How do you get a small protein to hold on to a surface where oily side chains sit among charges of both signs? Covering the oily parts pays, but taking water away from a charge costs energy unless something replaces it. That is our problem on this ABM domain-containing protein from Actinomycetota. Nothing here is measured: every structure and every effect on binding is a computational prediction.

Here is the target: MLIIAGTLRIEKPATEEVLEACRKMMKATHEESGCIDYVFSVDPIDPTVIHVYERWENDESLQAHFSAPHMEPFRSSMASWGVYDQDILKFQIGSTDKLR

And here is the minibinder we start from: SLPAEVRSLLERIVAYARAGDPEALEEGFKTLFQLYTISLQQGGKLRTFAAYVEKMLREHGFSEEERRVALALAEKFIARRRALLKKHGIKRDQ

Predicted structure:
């Protein structure tokens, strides 16, 4: 199991256009085989920060996601938002326990 | 496909460099930078975006002159990104 997590930083506060593109991407990605979680969230304090959280069953599913047909339009959208920083990490998960 | 997407972006960057459209060039490089970060997540070993751009240009058969022009623009993109990071107090290695 993999977690992909981090932040995107955009030059201007997230607009409704940004949020709608995120919703469309989330819906399409949840239909992919091996997608467990796929979330974009605007930071409640700084609307130029978007938090990214993904869970994938395995590396193969994540690899297929990068080539999914909805990815290219989304990458183009992100470029148009003025994304200037992407601090995204991949975590290989050895074990998972419920905290609460 | 990711290789086809990279080729299309590089073709547009080279074409727009001749036409002088800096906004289209910047968006193209922002998209290409996203693809570079994906390559790292897939086990890619290239330490810099400029090295990634050069490798992709060579693999897709761009001429020496096309590569020189595109790489000069990639360095300008990197410099602008670094300035934005500094403006917002963000420290990155690249």
């Amino acid at each position: 199991m993999l977690i992909i997590a981090g932040t995107l930083r955009i030059e201007k506060p997230a607009t409704e256009e940004v949020l709608e593109a995120c919703r469309k991407m989330m819906k399409a990605t949840h239909e992919e085989s091996g997608c467990i979680d796929y979330v974009f969230s605007v930071d409640p304090i700084d609307p130029t920060v978007i938090h990214v959280y993904e869970r994938w069953e395995n590396d193969e599913s994540l690899q297929a996601h990068f080539s999914a047909p909805h990815m290219e339009p989304f990458r183009s959208s992100m470029a148009s938002w003025g994304v200037y920083d992407q601090d995204i990490l991949k975590f290989q998960i050895g074990s998972t326990d419920k905290l609460r | 496909s990711l290789p086809a997407e990279v080729r299309s972006l590089l073709e547009r960057i080279v074409a727009y460099a001749r036409a002088g459209d800096p906004e289209a060039l910047e968006e193209g490089f922002k998209t290409l930078f996203q693809l570079y970060t994906i390559s790292l997540q897939q086990g890619g070993k290239l330490r810099t975006f400029a090295a990634y751009v050069e490798k992709m240009l060579r693999e897709h058969g761009f001429s020496e002159e096309e590569r020189r022009v595109a790489l000069a623009l990639a360095e300008k993109f990197i410099a602008r990104r670094r300035a934005l990071l500094k403006k917002h107090g963000i420290k990155r290695d690249q």

## Design 1: position 85

We begin with L to R at position 85, in the binder's fourth helix. The predicted effect on binding, judged against the start, is an improvement. Leucine rests against the target's Y84 and D85. Arginine keeps the Y84 contact and forms a salt bridge with D85, which plausibly prefers a polar neighbour. Elsewhere, binder K30 trades its salt bridge with target E11 for a hydrogen bond to the V83 backbone, and binder H88 gains one to Y84. This becomes the current lead.

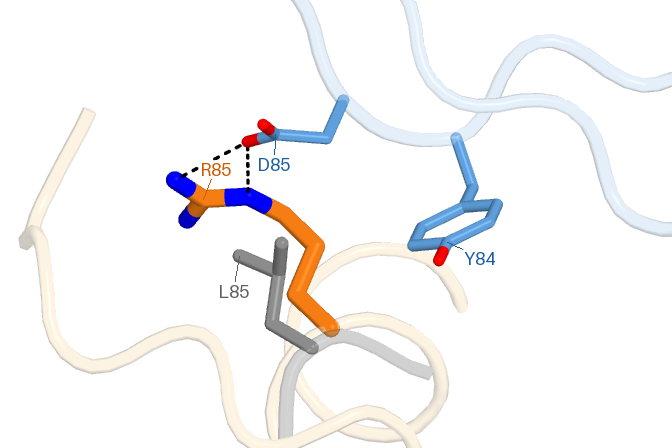
L to R at position 85 beside target Y84 and D85, with the old side chain gray, the new one orange and target residues blue. Each close-up shows one of several predicted models, with close polar atoms joined by dashes; the text follows the consensus of the predictions, so the two can differ.

## Design 2: position 75

Next comes E to R at position 75, in the same binder helix. The predicted consequence is stronger binding. Neither side chain keeps up any contact with the target, so contacts don't explain this. Reversing a charge might act through longer-range electrostatics. We carry the swap forward.

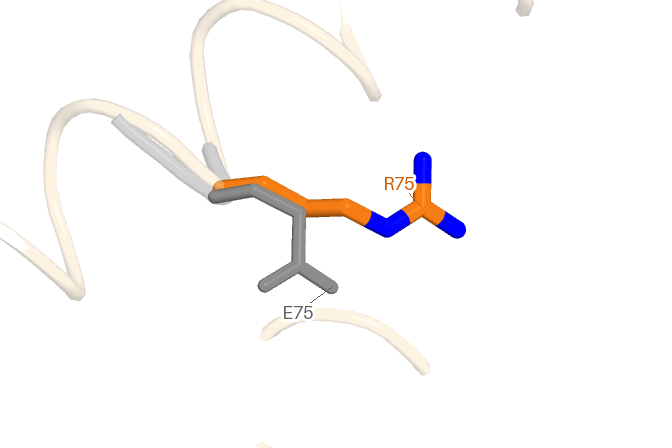
E to R at position 75, with no target residue near enough to draw.

## Design 3: position 5

Now take E to D at position 5, in the first helix. The prediction places it far below the current lead. Binder E5 lies against target E72 and R75, tolerating the like charge of one while forming a salt bridge with the other. With aspartate, no reliable binding arrangement emerges. The charge is unchanged but the side chain is a carbon shorter, so reach may matter. We keep glutamate.

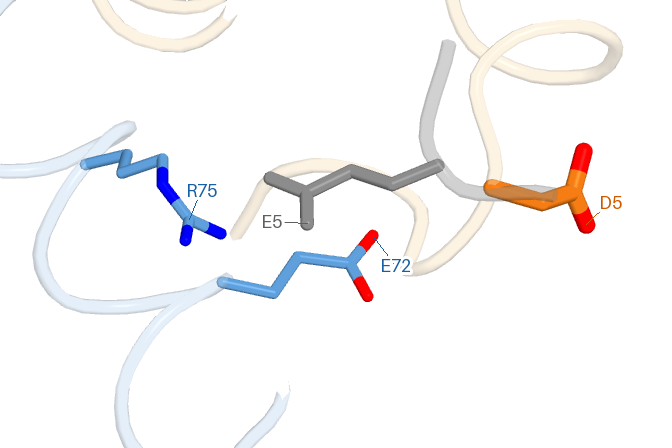
E to D at position 5, laid onto the earlier design's pose, with target E72 and R75.

## Design 4: position 2

What about L to F at position 2? Computed against the current lead, the outcome is negative for binding. Both side chains, at the start of the first helix, touch target F66, so the contacts offer no clear reason. Perhaps the rigid ring fits less comfortably. Leucine stays.

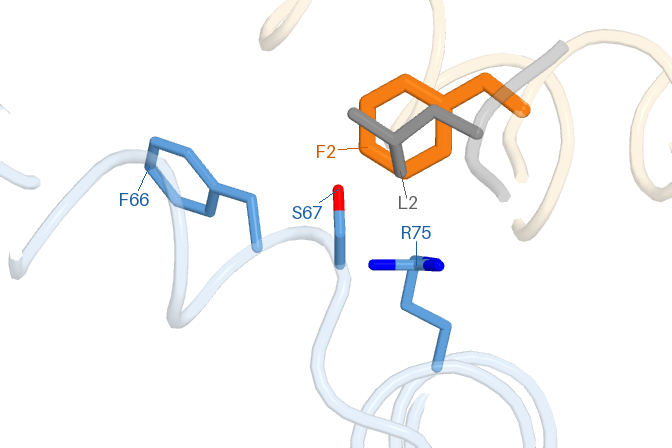
L to F at position 2, with target F66, S67 and R75.

## Design 5: position 5

We return to the first helix with E to A at position 5, and the predicted verdict on binding is strongly unfavorable. Alanine cannot replace glutamate's salt bridge to target R75, and again the binder cannot be placed with confidence. Any relief from repulsion by target E72 seems a poor trade, so E5 remains.

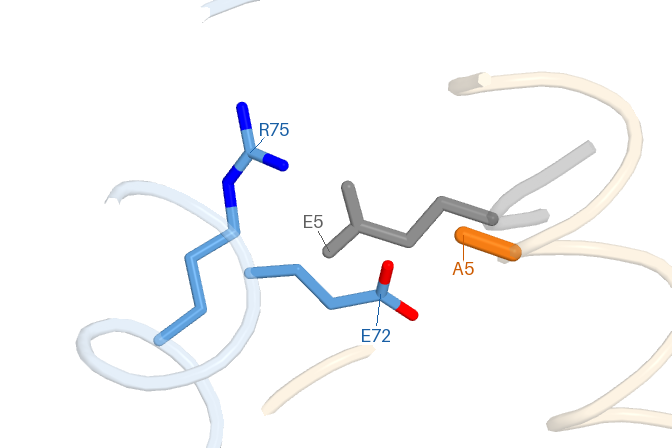
E to A at position 5, with target E72 and R75.

## Design 6: position 81

Here is R to I at position 81, in the fourth helix. Its expected effect on binding is a large reduction. Arginine only grazes target Y84, whereas isoleucine settles against it. Meanwhile, binder K30 and H88 lose their hydrogen bonds to target V83 and Y84, and binder R80 gains a salt bridge with target E11. These mixed changes don't identify a cause, though a short, branched, nonpolar side chain may suit this spot poorly. We keep arginine.

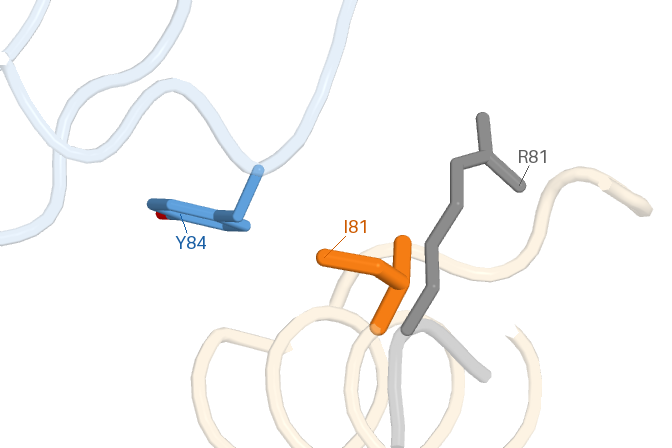
R to I at position 81, with target Y84.

## Design 7: position 18

Now we have R to E at position 18, in the first helix. The modelled consequence is strengthened binding. Neither residue has a lasting target contact, and the only interface change is that binder H88 loses its hydrogen bond to target Y84. The gain goes unexplained, but that bond looks dispensable. E18 joins the current lead.

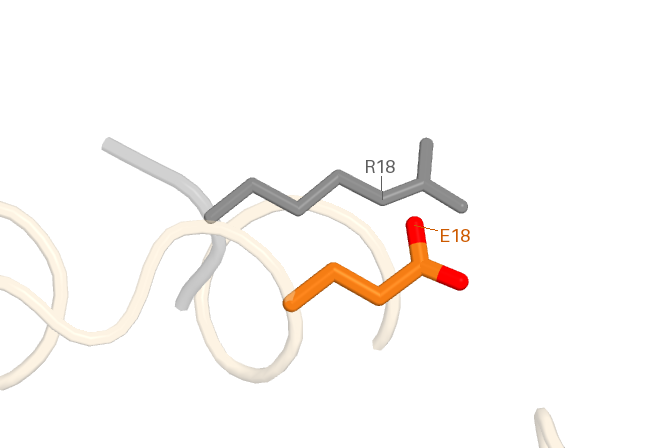
R to E at position 18, with no target residue close enough to show.

## Design 8: positions 41 and 50

Two swaps arrive together, Q to D at position 41 and A to P at position 50. The calculation puts the pair above the current lead. In the second helix, binder Q41 touches target F66 and hydrogen-bonds to target R75. Aspartate keeps the F66 contact and turns that bond into a salt bridge. Binder K87 also gains a bridge to target E11.

Position 50, in the third helix, has no regular target partner before or after. Pairing an acid with the target's arginine is the tempting explanation, but we cannot separate the swaps. Both go forward.

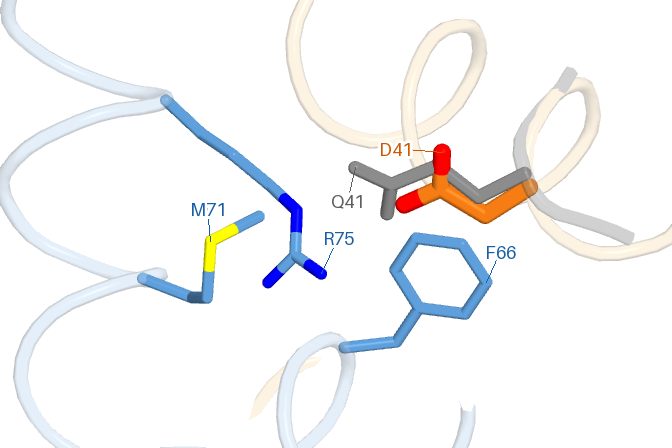
Q to D at position 41, with target F66, M71 and R75.

## Design 9: positions 30 and 94

Consider K to L at position 30 with Q to I at position 94. The computed outcome is strongly negative for binding. In the second helix, leucine keeps lysine's contact with target A79 and adds V83. At the binder's tail, isoleucine gives up glutamine's hydrogen bond to the target's Q86 backbone and just brushes D85. The binder shifts, and its F33 leaves target M78, A79 and V83. Losing that hydrophobic contact may be the cost, though either swap could be responsible. Neither is kept.

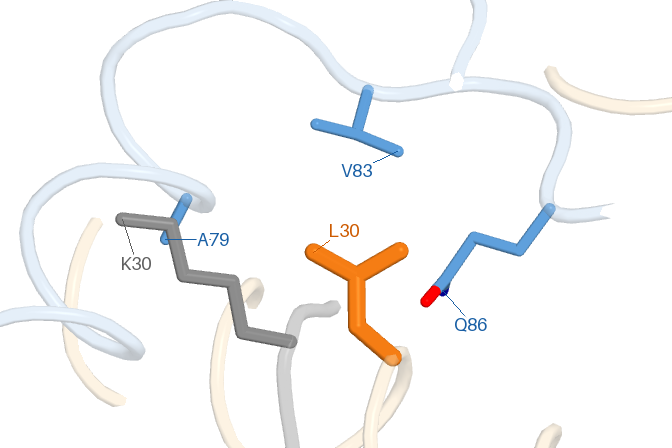
K to L at position 30, with the old binder laid onto the new pose beside target A79, V83 and Q86.

## Design 10: position 92

Next is R to N at position 92, in the binder's tail loop, and the call on predicted binding is neutral. Arginine forms salt bridges with target D85 and D87, but also sits near the positive target R9. Asparagine holds none of these contacts. Perhaps the lost attraction and the relieved repulsion roughly cancel. The current lead keeps R92.

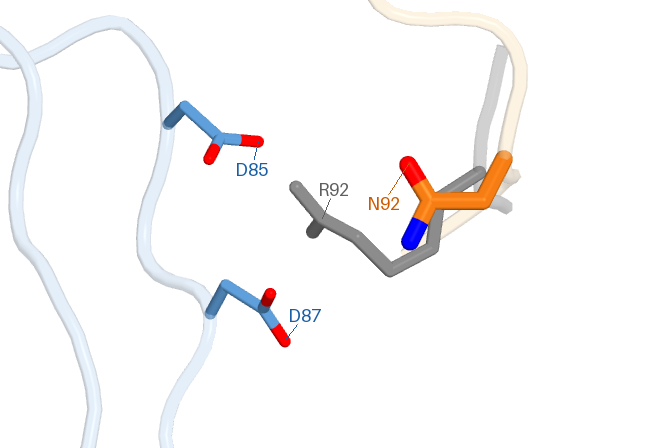
R to N at position 92, with target D85 and D87.

## Design 11: positions 5 and 33

This design combines E to N at position 5 with F to I at position 33. The predicted effect, against the current lead, is a large drop in binding. Binder E5 bridges to target R75, while F33, in the second helix, lies across target M78, A79, V83 and Q86. Neither replacement stays in touch with the target, and the binder moves. A charge pair and a broad ring contact vanish together, so we cannot divide the blame. Both swaps are dropped.

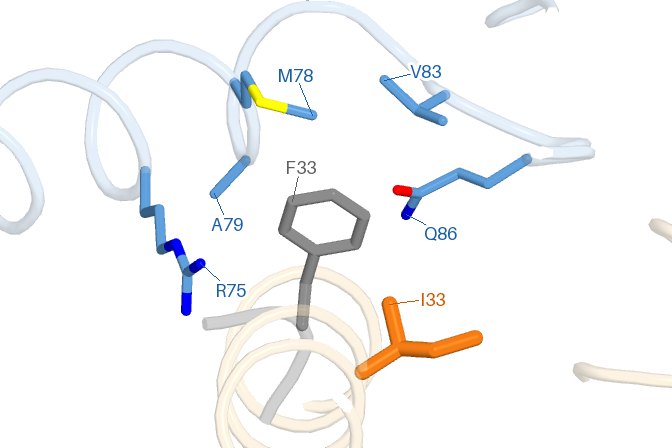
F to I at position 33, with target R75, M78, A79, V83 and Q86.

## Design 12: positions 33 and 36

Now try F to W at position 33 with Y to S at position 36. The expected consequence is weakened binding. Tryptophan still covers target M78, A79 and V83 but misses Q86, and serine loses tyrosine's faint touch on Q86. Binder T37 also loses its hydrogen bond to Q86 and its contact with target R75. Loosening around Q86 may explain the result, through either swap or both. We keep F33 and Y36.

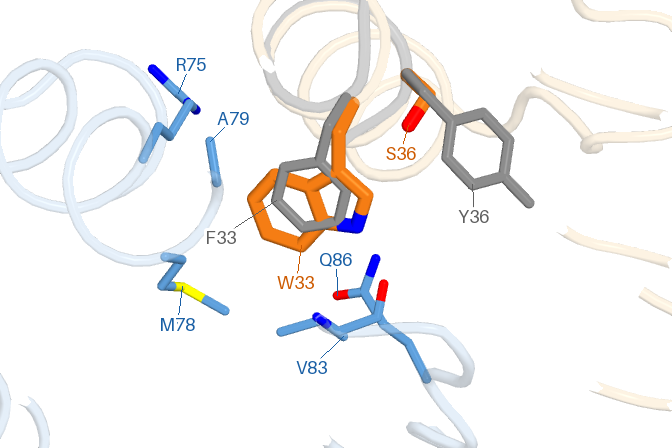
F to W at position 33 and Y to S at position 36, with target R75, M78, A79, V83 and Q86.

## Design 13: position 34

Staying in the second helix, we have Q to D at position 34. Modelling places it below the current lead. Glutamine lies along target R75 and S76, while aspartate instead hydrogen-bonds to target Q86. The binder repositions, gaining contacts through its L2 and E27 but pulling F33 off target M78, A79 and V83. That exchange appears costly, and Q34 stays.

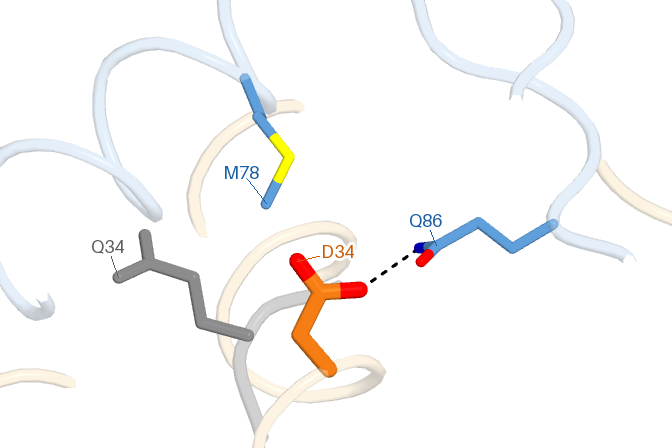
Q to D at position 34, with the old binder laid onto the new pose beside target M78 and Q86.

## Design 14: position 81

What about R to Y at position 81? Computed against the current lead, binding comes out flat. By now binder R81 rests on target Y84 and hydrogen-bonds to the V83 backbone. Tyrosine also rests on Y84 and bonds to that residue's backbone instead. Both can reach out and donate a hydrogen bond, which may be what isoleucine lacks. Arginine is retained.

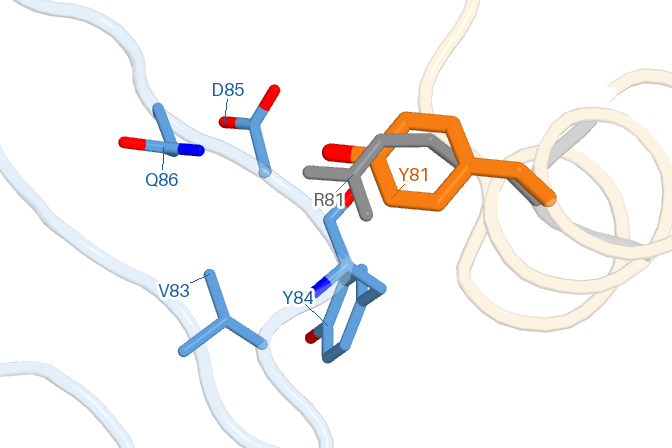
R to Y at position 81, with target V83, Y84, D85 and Q86.

## Design 15: position 87

Along the fourth helix comes K to L at position 87, and the predicted verdict on binding is neutral. Lysine forms a salt bridge with target E11, whereas leucine finds no stable partner. That bridge seems to add little, as is common when water competes for the charges. The current lead is unchanged.

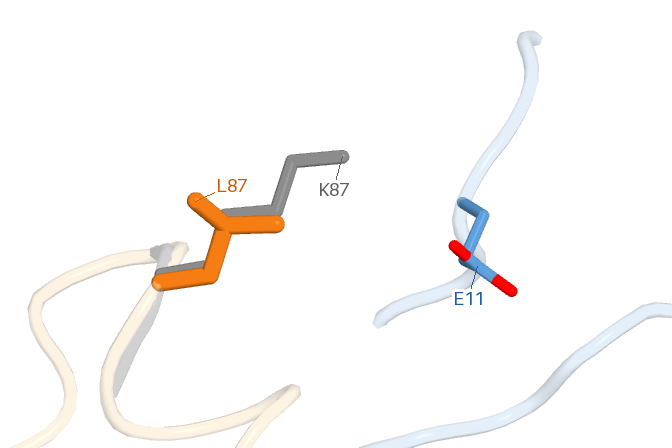
K to L at position 87, with target E11.

## Design 16: position 85

Take R to H at position 85. The modelled effect on binding, judged against the current lead, is neutral. Histidine keeps arginine's contact with target Y84, adds a hydrogen bond to its backbone, and replaces the salt bridge to target D85 with a hydrogen bond. So a polar partner for D85 may be enough, even without a full charge. We stay with arginine.

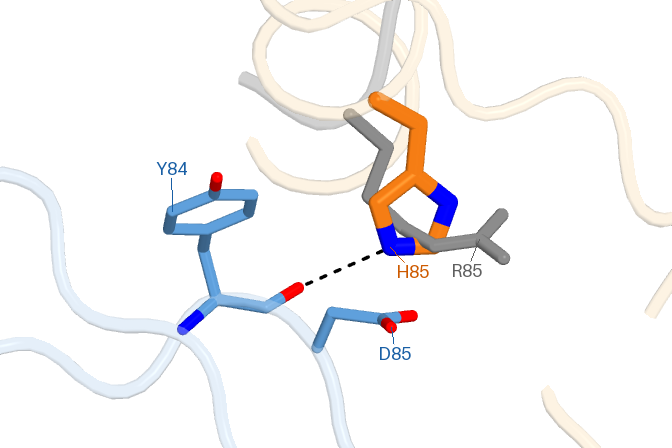
R to H at position 85, with target Y84 and D85.

## What this target wants

The best overall is design 8, which is predicted to bind far better than the start. It carries R to E at position 18, Q to D at position 41, A to P at position 50, E to R at position 75 and L to R at position 85.

Here is its sequence: SLPAEVRSLLERIVAYAEAGDPEALEEGFKTLFQLYTISLDQGGKLRTFPAYVEKMLREHGFSEEERRVALALARKFIARRRALRKKHGIKRDQ

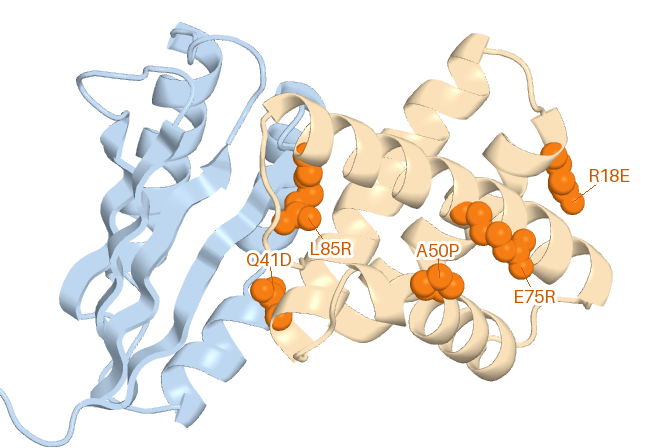
The whole final complex, with the target pale blue, the binder pale orange and side chains that differ from the start as orange spheres.

This interface is confidently modelled and rests mainly on the binder's second and fourth helices. Around target R75, the predictions favor acids: a full-length glutamate at binder position 5 and probably aspartate at 41. Over target M78, A79 and V83, they favor keeping binder F33, with Q34 beside it, although F33 is never swapped alone. Along target Y84 and D85, they favor side chains that both pack and hydrogen-bond, meaning arginine or tyrosine at binder position 81 and arginine or histidine at 85.

The salt bridges from binder positions 87 and 92 each look optional, while the charge reversals at 18 and 75 help for reasons the contacts don't reveal. The predictions argue against shortening or removing the acid at 5, placing phenylalanine at 2 or isoleucine at 81, and making swaps that draw F33 away from its hydrophobic patch.